Side-chain swaps in a nanobody modelled against a DUF427 protein

The target was a DUF427 domain-containing protein from Alcanivoracaceae.

Target sequence: MKAIWRGQVIAQSNQTIVLGGHHYFPRATVDERFLVKTSLSGQHRLAGPLYYFDLHSPDGGTLANGAWHAPEAPGELAILADHIAFEASVQVTS

Starting nanobody (the binder, numbered sequentially rather than by an antibody scheme): QVKLEESGGGLVQAGRSLRLSCAASEHTDGISLMGWFRQAPGKERESVAVIKWDGSKTSYADSVKGRFTISRDNAKKTLYLQMNSLKPEDTAVYYCAALYQSSWTFSSWGQGTQVTVSS

Predicted structure:
Amino acid sequence: MKAIWRGQVIAQSNQTIVLGGHHYFPRATVDERFLVKTSLSGQHRLAGPLYYFDLHSPDGGTLANGAWHAPEAPGELAILADHIAFEASVQVTS
Amino acid sequence: QVKLEESGGGLVQAGRSLRLSCAASEHTDGISLMGWFRQAPGKERESVAVIKWDGSKTSYADSVKGRFTISRDNAKKTLYLQMNSLKPEDTAVYYCAALYQSSWTFSSWGQGTQVTVSS
């Protein structure tokens, strides 16, 4: 799987987790140059807090809250703790 | 599912201000976040500003920081976007949206209000 944003591959893995229609990429496979931490969190009923990143391209493009992770996900969802998902404007393809 | 209705859009000259409103009616239980998004012609919809339902935290797109302010009136269940120092690049349809705790992404959307900024 590849995550493509603004014509750039920002993550690539053959070991993504598919949940709720989203591909969760192992964080180690994500190009951290594109990720900017925010102070924003949402709450998911099953996964607990979702923490958001902005996406910043080295070429100056930005996408507010373009990625998230669930580092405190409990129980069966704990596998997501080291994974990142992307919002719909990031193209995910094989 | 929450019903969201935007208002306050219009035609405005660059450098002027607008205030958008979003009335949230019924079924607001379980909302975690609310936000304003915008979509210009031929572009993908983008997040502009997001606020926690309790009002404790906000997030802004870099292109609007210092110019736009998101706020919430708890009693009226109304979300606001104060847009100051408007630029032609801010021209878009503005959408109000809600994220439920049962969802991974924003899942409830208003119909949108047009903001047009002329030079």

Every structure described here, and every gain, loss or absence of effect, was estimated by computation rather than measured.

1. The binder swaps V50F (CDR2) and T105S (CDR3) were together predicted to be harmful relative to the starting design, which served as the first reference. Binder Val50 had rested against target Leu40, and binder Thr105 against target Trp68. The mutant could not be placed reliably on the target. Phenylalanine may have crowded Leu40, or serine may have lacked a useful methyl group.

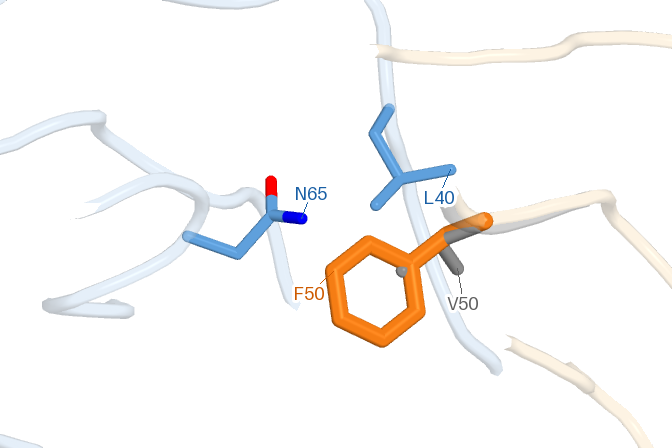
V50F overlaid on the reference pose near target Leu40 and Asn65, with the old side chain gray, the new one orange and target residues blue. These views use one predicted model apiece and draw its polar contacts as dashes; a bond that most other predictions lack is treated as absent in the text.

2. Q101M with S102T, both in CDR3, was predicted to be harmless, and the reference was retained. Like the glutamine before it, binder Met101 lay against target Gln43 and Arg45 and formed a backbone-to-backbone hydrogen bond with Arg45. Binder residue 102 still only grazed target His44 and Arg45. A main-chain bond needs no particular side chain, which probably explained the tolerance.

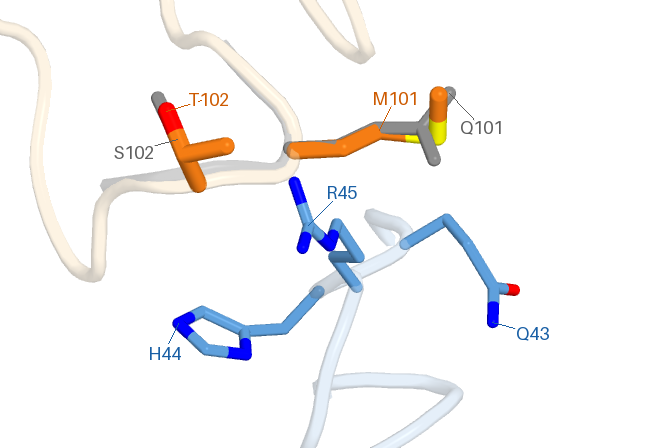
Q101M and S102T beside target Gln43, His44 and Arg45.

3. The mutant combining S59V (CDR2) with L99A and S102A (CDR3) was expected to reduce affinity. Binder Ser59 had contacted target Leu40 and hydrogen-bonded to target Asn65, whereas binder Leu99 had only brushed target Tyr52 and binder Ser102 was similarly peripheral. No dependable binding arrangement emerged. Valine has no side-chain group for hydrogen bonding, making S59V a plausible but unproven cause.

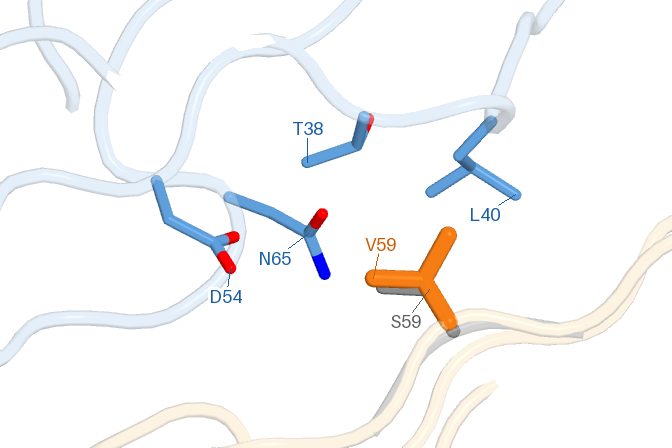
S59V overlaid on the reference pose near target Thr38, Leu40, Asp54 and Asn65.

4. V50A together with S102G was predicted to be very harmful. The position of this mutant on the target was uncertain. Alanine would offer target Leu40 less nonpolar surface than binder Val50 had, while glycine could loosen CDR3. Both a larger and a smaller residue at binder position 50 had now accompanied losses, suggesting a preference for valine's size, although neither was tested alone.

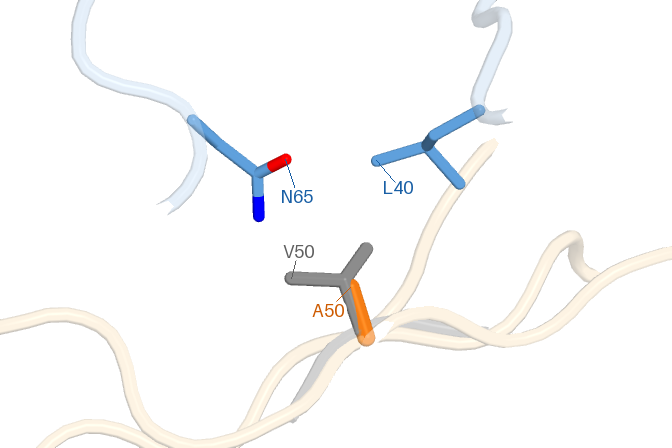
V50A overlaid on the reference pose near target Leu40 and Asn65.

5. Two CDR1 swaps, S32D and L33I, were expected to reduce affinity sharply. Binder Ser32 had sat against target Gln43 and hydrogen-bonded to its backbone, and binder Leu33 had covered target Leu40, Gly42 and Tyr52. The model gave no trustworthy complex for the mutant. Aspartate cannot normally donate a hydrogen bond as serine does, and isoleucine branches closer to the backbone than leucine; either difference could have spoiled the fit.

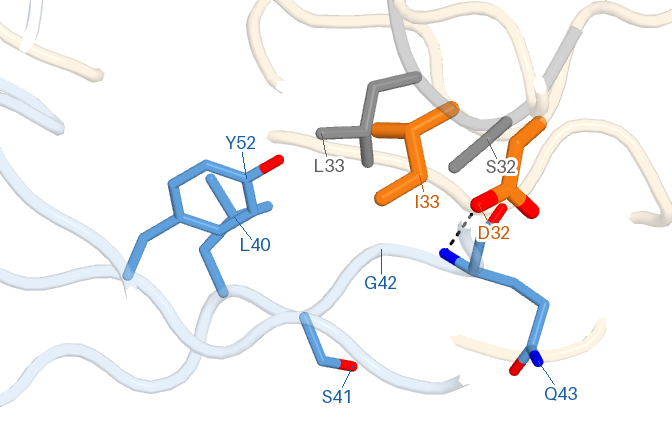
L33I and S32D with target Leu40, Ser41, Gly42, Gln43 and Tyr52.

6. D29S (CDR1), Q101E and S102D were jointly predicted to be harmless, offering no reason to replace the reference. Binder residue 29 made no consistent target contact in either form, and binder Asp102 remained at the fringe. Binder Glu101 kept the main-chain bond to target Arg45 and the contact with target Gln43, but no longer packed against Arg45. Binder Ser32 also lost its packing with Gln43. Although acidic side chains might seem suited to a nearby arginine, no salt bridge appeared.

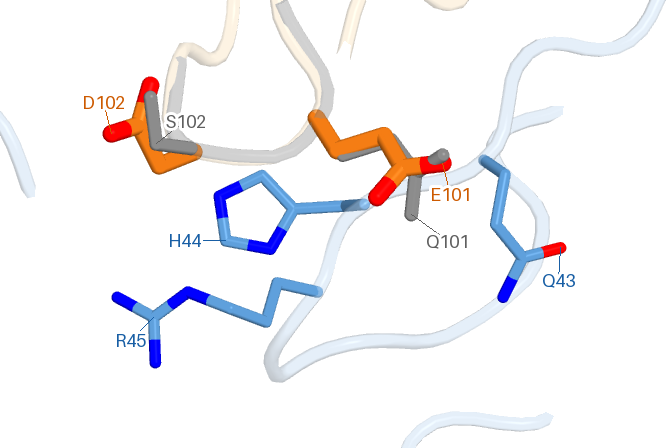
Q101E and S102D beside target Gln43, His44 and Arg45.

7. For S32R paired with T105V, the prediction was strongly harmful. No convincing pose remained in which to follow the contacts of binder Ser32 with target Gln43 or binder Thr105 with target Trp68. Valine nearly matches threonine in shape, whereas arginine is far longer than serine and charged. Disruption beside the Gln43 backbone therefore seemed the likelier explanation.

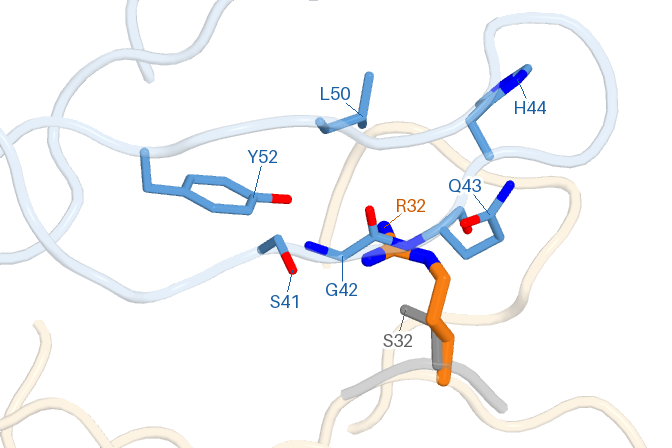
S32R overlaid on the reference pose among target Ser41, Gly42, Gln43, His44, Leu50 and Tyr52.

8. Combining L33F with S59N was expected to cause a large reduction in affinity. Both original binder residues had touched target Leu40, and the mutant's placement was unresolved. A rigid phenyl ring may have fitted poorly where binder Leu33 met target Gly42 and Tyr52. Asparagine could in principle still hydrogen-bond to target Asn65, but this pair did not separate the two effects.

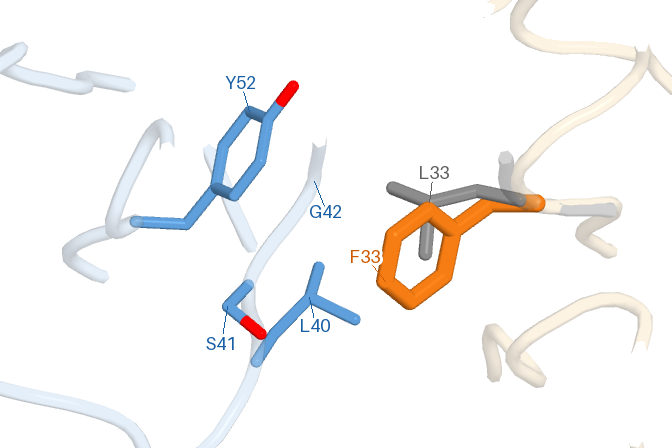
L33F with target Leu40, Ser41, Gly42 and Tyr52.

9. L33P with L99W was likewise predicted to be very harmful. The modelled complex was too uncertain to assign new contacts. Proline would constrain CDR1 and shorten the side chain that had reached target Leu40, Gly42 and Tyr52. Tryptophan would add considerable bulk where binder Leu99 had scarcely met that same tyrosine, so both swaps may have disturbed one patch.

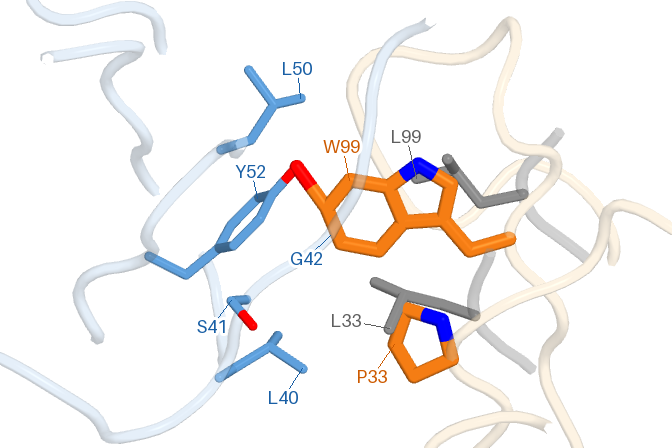
L33P and L99W with target Leu40, Ser41, Gly42, Leu50 and Tyr52.

10. The CDR3 mutant Q101A, W104L, T105G was expected to reduce affinity greatly. Binder Trp104 had made the broadest contact in the interface, nestling among target Leu19, His22, Tyr24, His44, Ala47 and Leu50. No reliable pose was found after the swaps. Leucine probably could not fill this hydrophobic and aromatic pocket, although trimming binder residues 101 and 105 also removed side chains that had met target Gln43, Arg45 and Trp68.

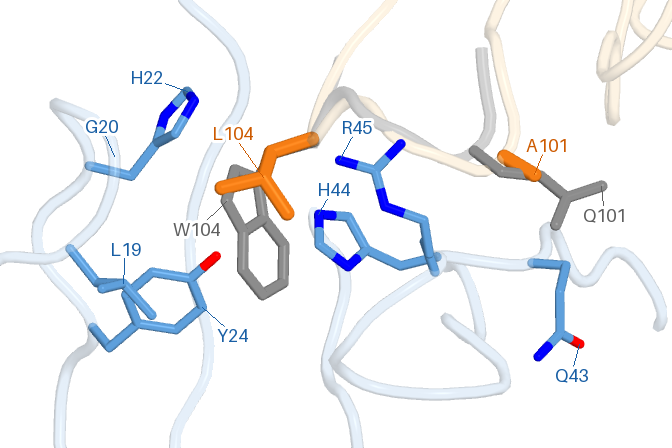
W104L and Q101A overlaid on the reference pose near target Leu19, His22, Tyr24, Gln43, His44 and Arg45.

11. S32Y and W104R together were predicted to be highly harmful. The mutant lacked a well-defined position on the target. Tyrosine put a large ring where the small binder Ser32 had approached the backbone of target Gln43. Arginine brought a charge to the tryptophan's pocket, whose lining offered no acidic partner. Either could have accounted for the result.

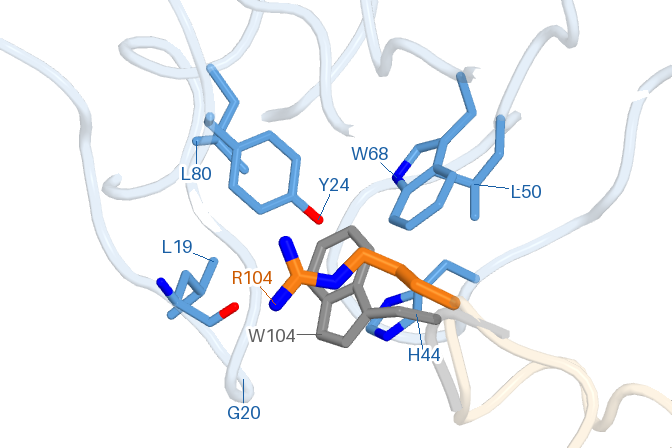
W104R overlaid on the reference pose among target Leu19, Tyr24, His44, Leu50, Trp68 and Leu80.

12. A large reduction in affinity was expected from I31F (CDR1), S102D and W104L. Again, no credible pose was obtained. Binder Ile31 had lacked any regular target contact, and S102D had been tolerated in mutant 6. Loss of the binder Trp104 ring from its pocket was thus the leading explanation, though an indirect effect of phenylalanine on CDR1 remained possible.

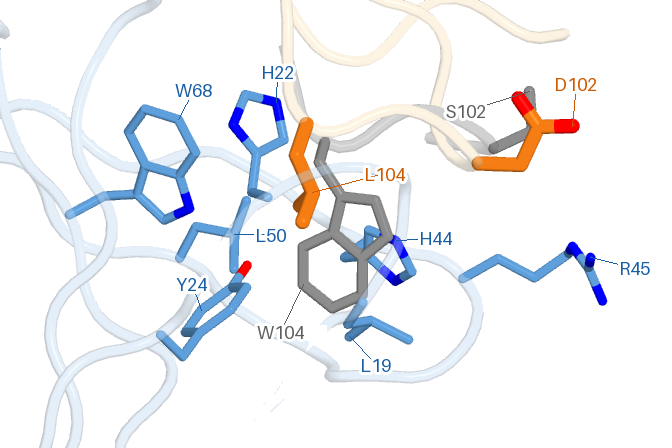
W104L and S102D with target Leu19, His22, Tyr24, His44, Arg45, Leu50 and Trp68.

13. S59N with L99Q was predicted to be helpful, and this mutant became the reference. Binder Asn59 preserved serine's contact with target Leu40 and hydrogen bond to target Asn65, while adding a contact with target Thr38 and a hydrogen bond to target Asp54. Binder Gln99 replaced leucine's glancing contact with target Tyr52 by a hydrogen bond to the backbone of target Gln43. Amides can both donate and accept hydrogen bonds, which apparently suited these sites, but the credit could not be divided. The result also pointed to L33F as the main liability in mutant 8.

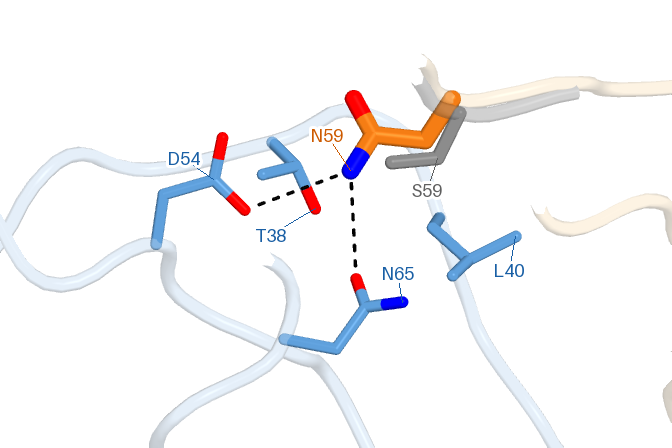
S59N with target Thr38, Leu40, Asp54 and Asn65.

14. Adding K57D (CDR2) and T105Y was expected to enhance affinity greatly, and both were carried into a new reference. Where threonine had met only target Trp68, binder Tyr105 lay against target Tyr52, Trp68 and Glu87 and hydrogen-bonded to the backbone of target Asn65. Binder Asp57 lightly touched target Ser39 and Leu40, whereas lysine had brushed Ser39 alone. The tyrosine produced the more visible change, but the reversal of charge at binder position 57 may also have contributed.

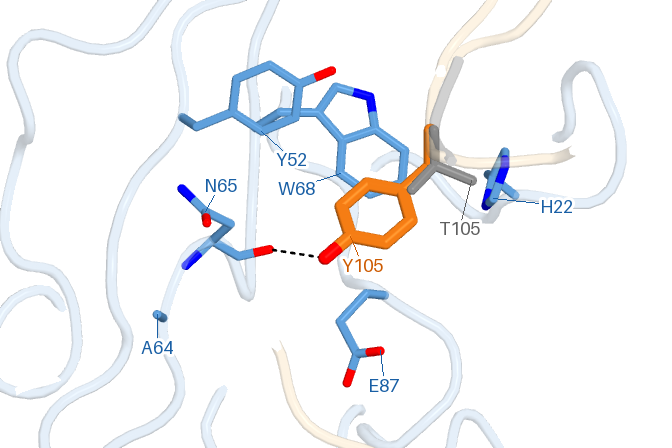
T105Y with target His22, Tyr52, Ala64, Asn65, Trp68 and Glu87.

15. The mutant bearing K52N (CDR2), Q101E and Y105V was predicted to be helpful and replaced the reference. Binder Lys52 had hydrogen-bonded to target Ser41; Asn52 bonded to that residue's backbone. Binder Asp57 now also bonded to this backbone and settled against target Ser39 and Leu40. Binder Glu101 kept glutamine's contacts, but binder Val105 gave up the tyrosine's interactions and only grazed target His22 and Trp68. Also lost were the packing of binder Leu33 with target Leu40, that of binder Glu44 with target Ser89, and the bond from binder Gln99 to target Gln43. A closer CDR2 fit may have outweighed these losses, although the contacts did not clearly explain the gain.

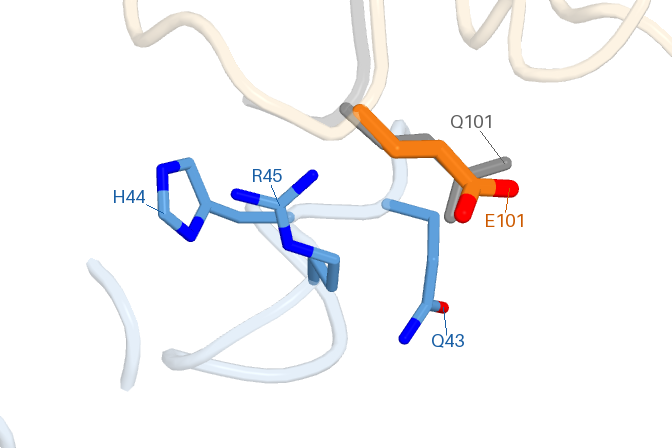
Q101E beside target Gln43, His44 and Arg45.

16. N59K with W104H was predicted to be very harmful and was not adopted. In the reference, binder Asn59 had hydrogen-bonded to target Asp54 and Asn65, and binder Trp104 had filled its pocket while also touching target Trp68. The mutant had no dependable pose. Lysine might have paired with Asp54 but could not reproduce an amide's bonding pattern, and histidine, though aromatic, was probably too small and polar for the pocket.

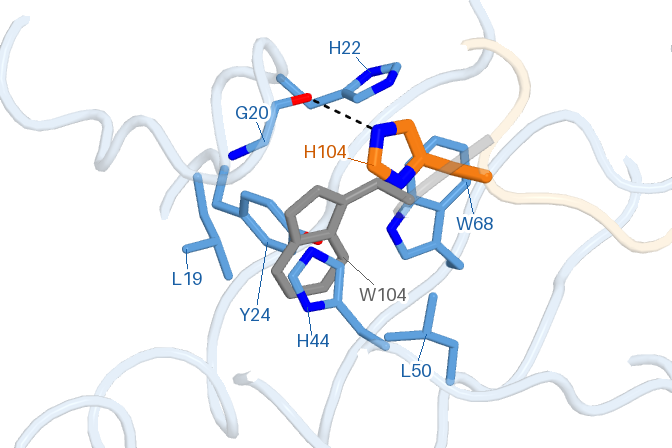
W104H with target Leu19, Gly20, His22, Tyr24, His44, Leu50 and Trp68.

The best design overall was mutant 15, which differed from the start by K52N, K57D, S59N, L99Q, Q101E and T105V. Its interface was modelled with confidence, and it was expected to have much greater affinity than the starting nanobody.

Final sequence: QVKLEESGGGLVQAGRSLRLSCAASEHTDGISLMGWFRQAPGKERESVAVINWDGSDTNYADSVKGRFTISRDNAKKTLYLQMNSLKPEDTAVYYCAAQYESSWVFSSWGQGTQVTVSS

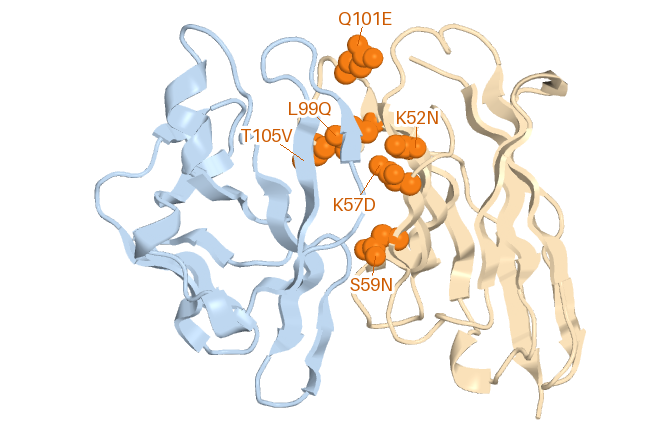
The whole final complex, with the target pale blue, the binder pale orange and side chains that differ from the start shown as orange spheres.

For this target, the predictions favored a large aromatic anchor, binder Trp104, among target Leu19, His22, Tyr24, His44, Ala47, Leu50 and Trp68. They also favored a close fit along target residues 38 to 43, with a small hydroxyl at binder position 32 against Gln43, leucine at 33 over Gly42 and Tyr52, and valine at 50 against Leu40. Compact polar side chains suited the surrounding sites: binder Asn52 and Asp57 at target Ser41, binder Asn59 between target Asp54 and Asn65, and binder Gln99, which finally hydrogen-bonded to target Tyr52.

Binder position 101 held target Arg45 through its backbone and accepted glutamine, methionine or glutamate, while position 102 tolerated threonine or aspartate. Tyrosine at binder position 105 made extensive contacts but was dispensable. The predictions argued against replacing binder Trp104, Leu33 or Val50, putting bulk or charge at position 32, or placing valine or lysine at 59. Because every mutant carried several swaps, these preferences remained inferences from combinations.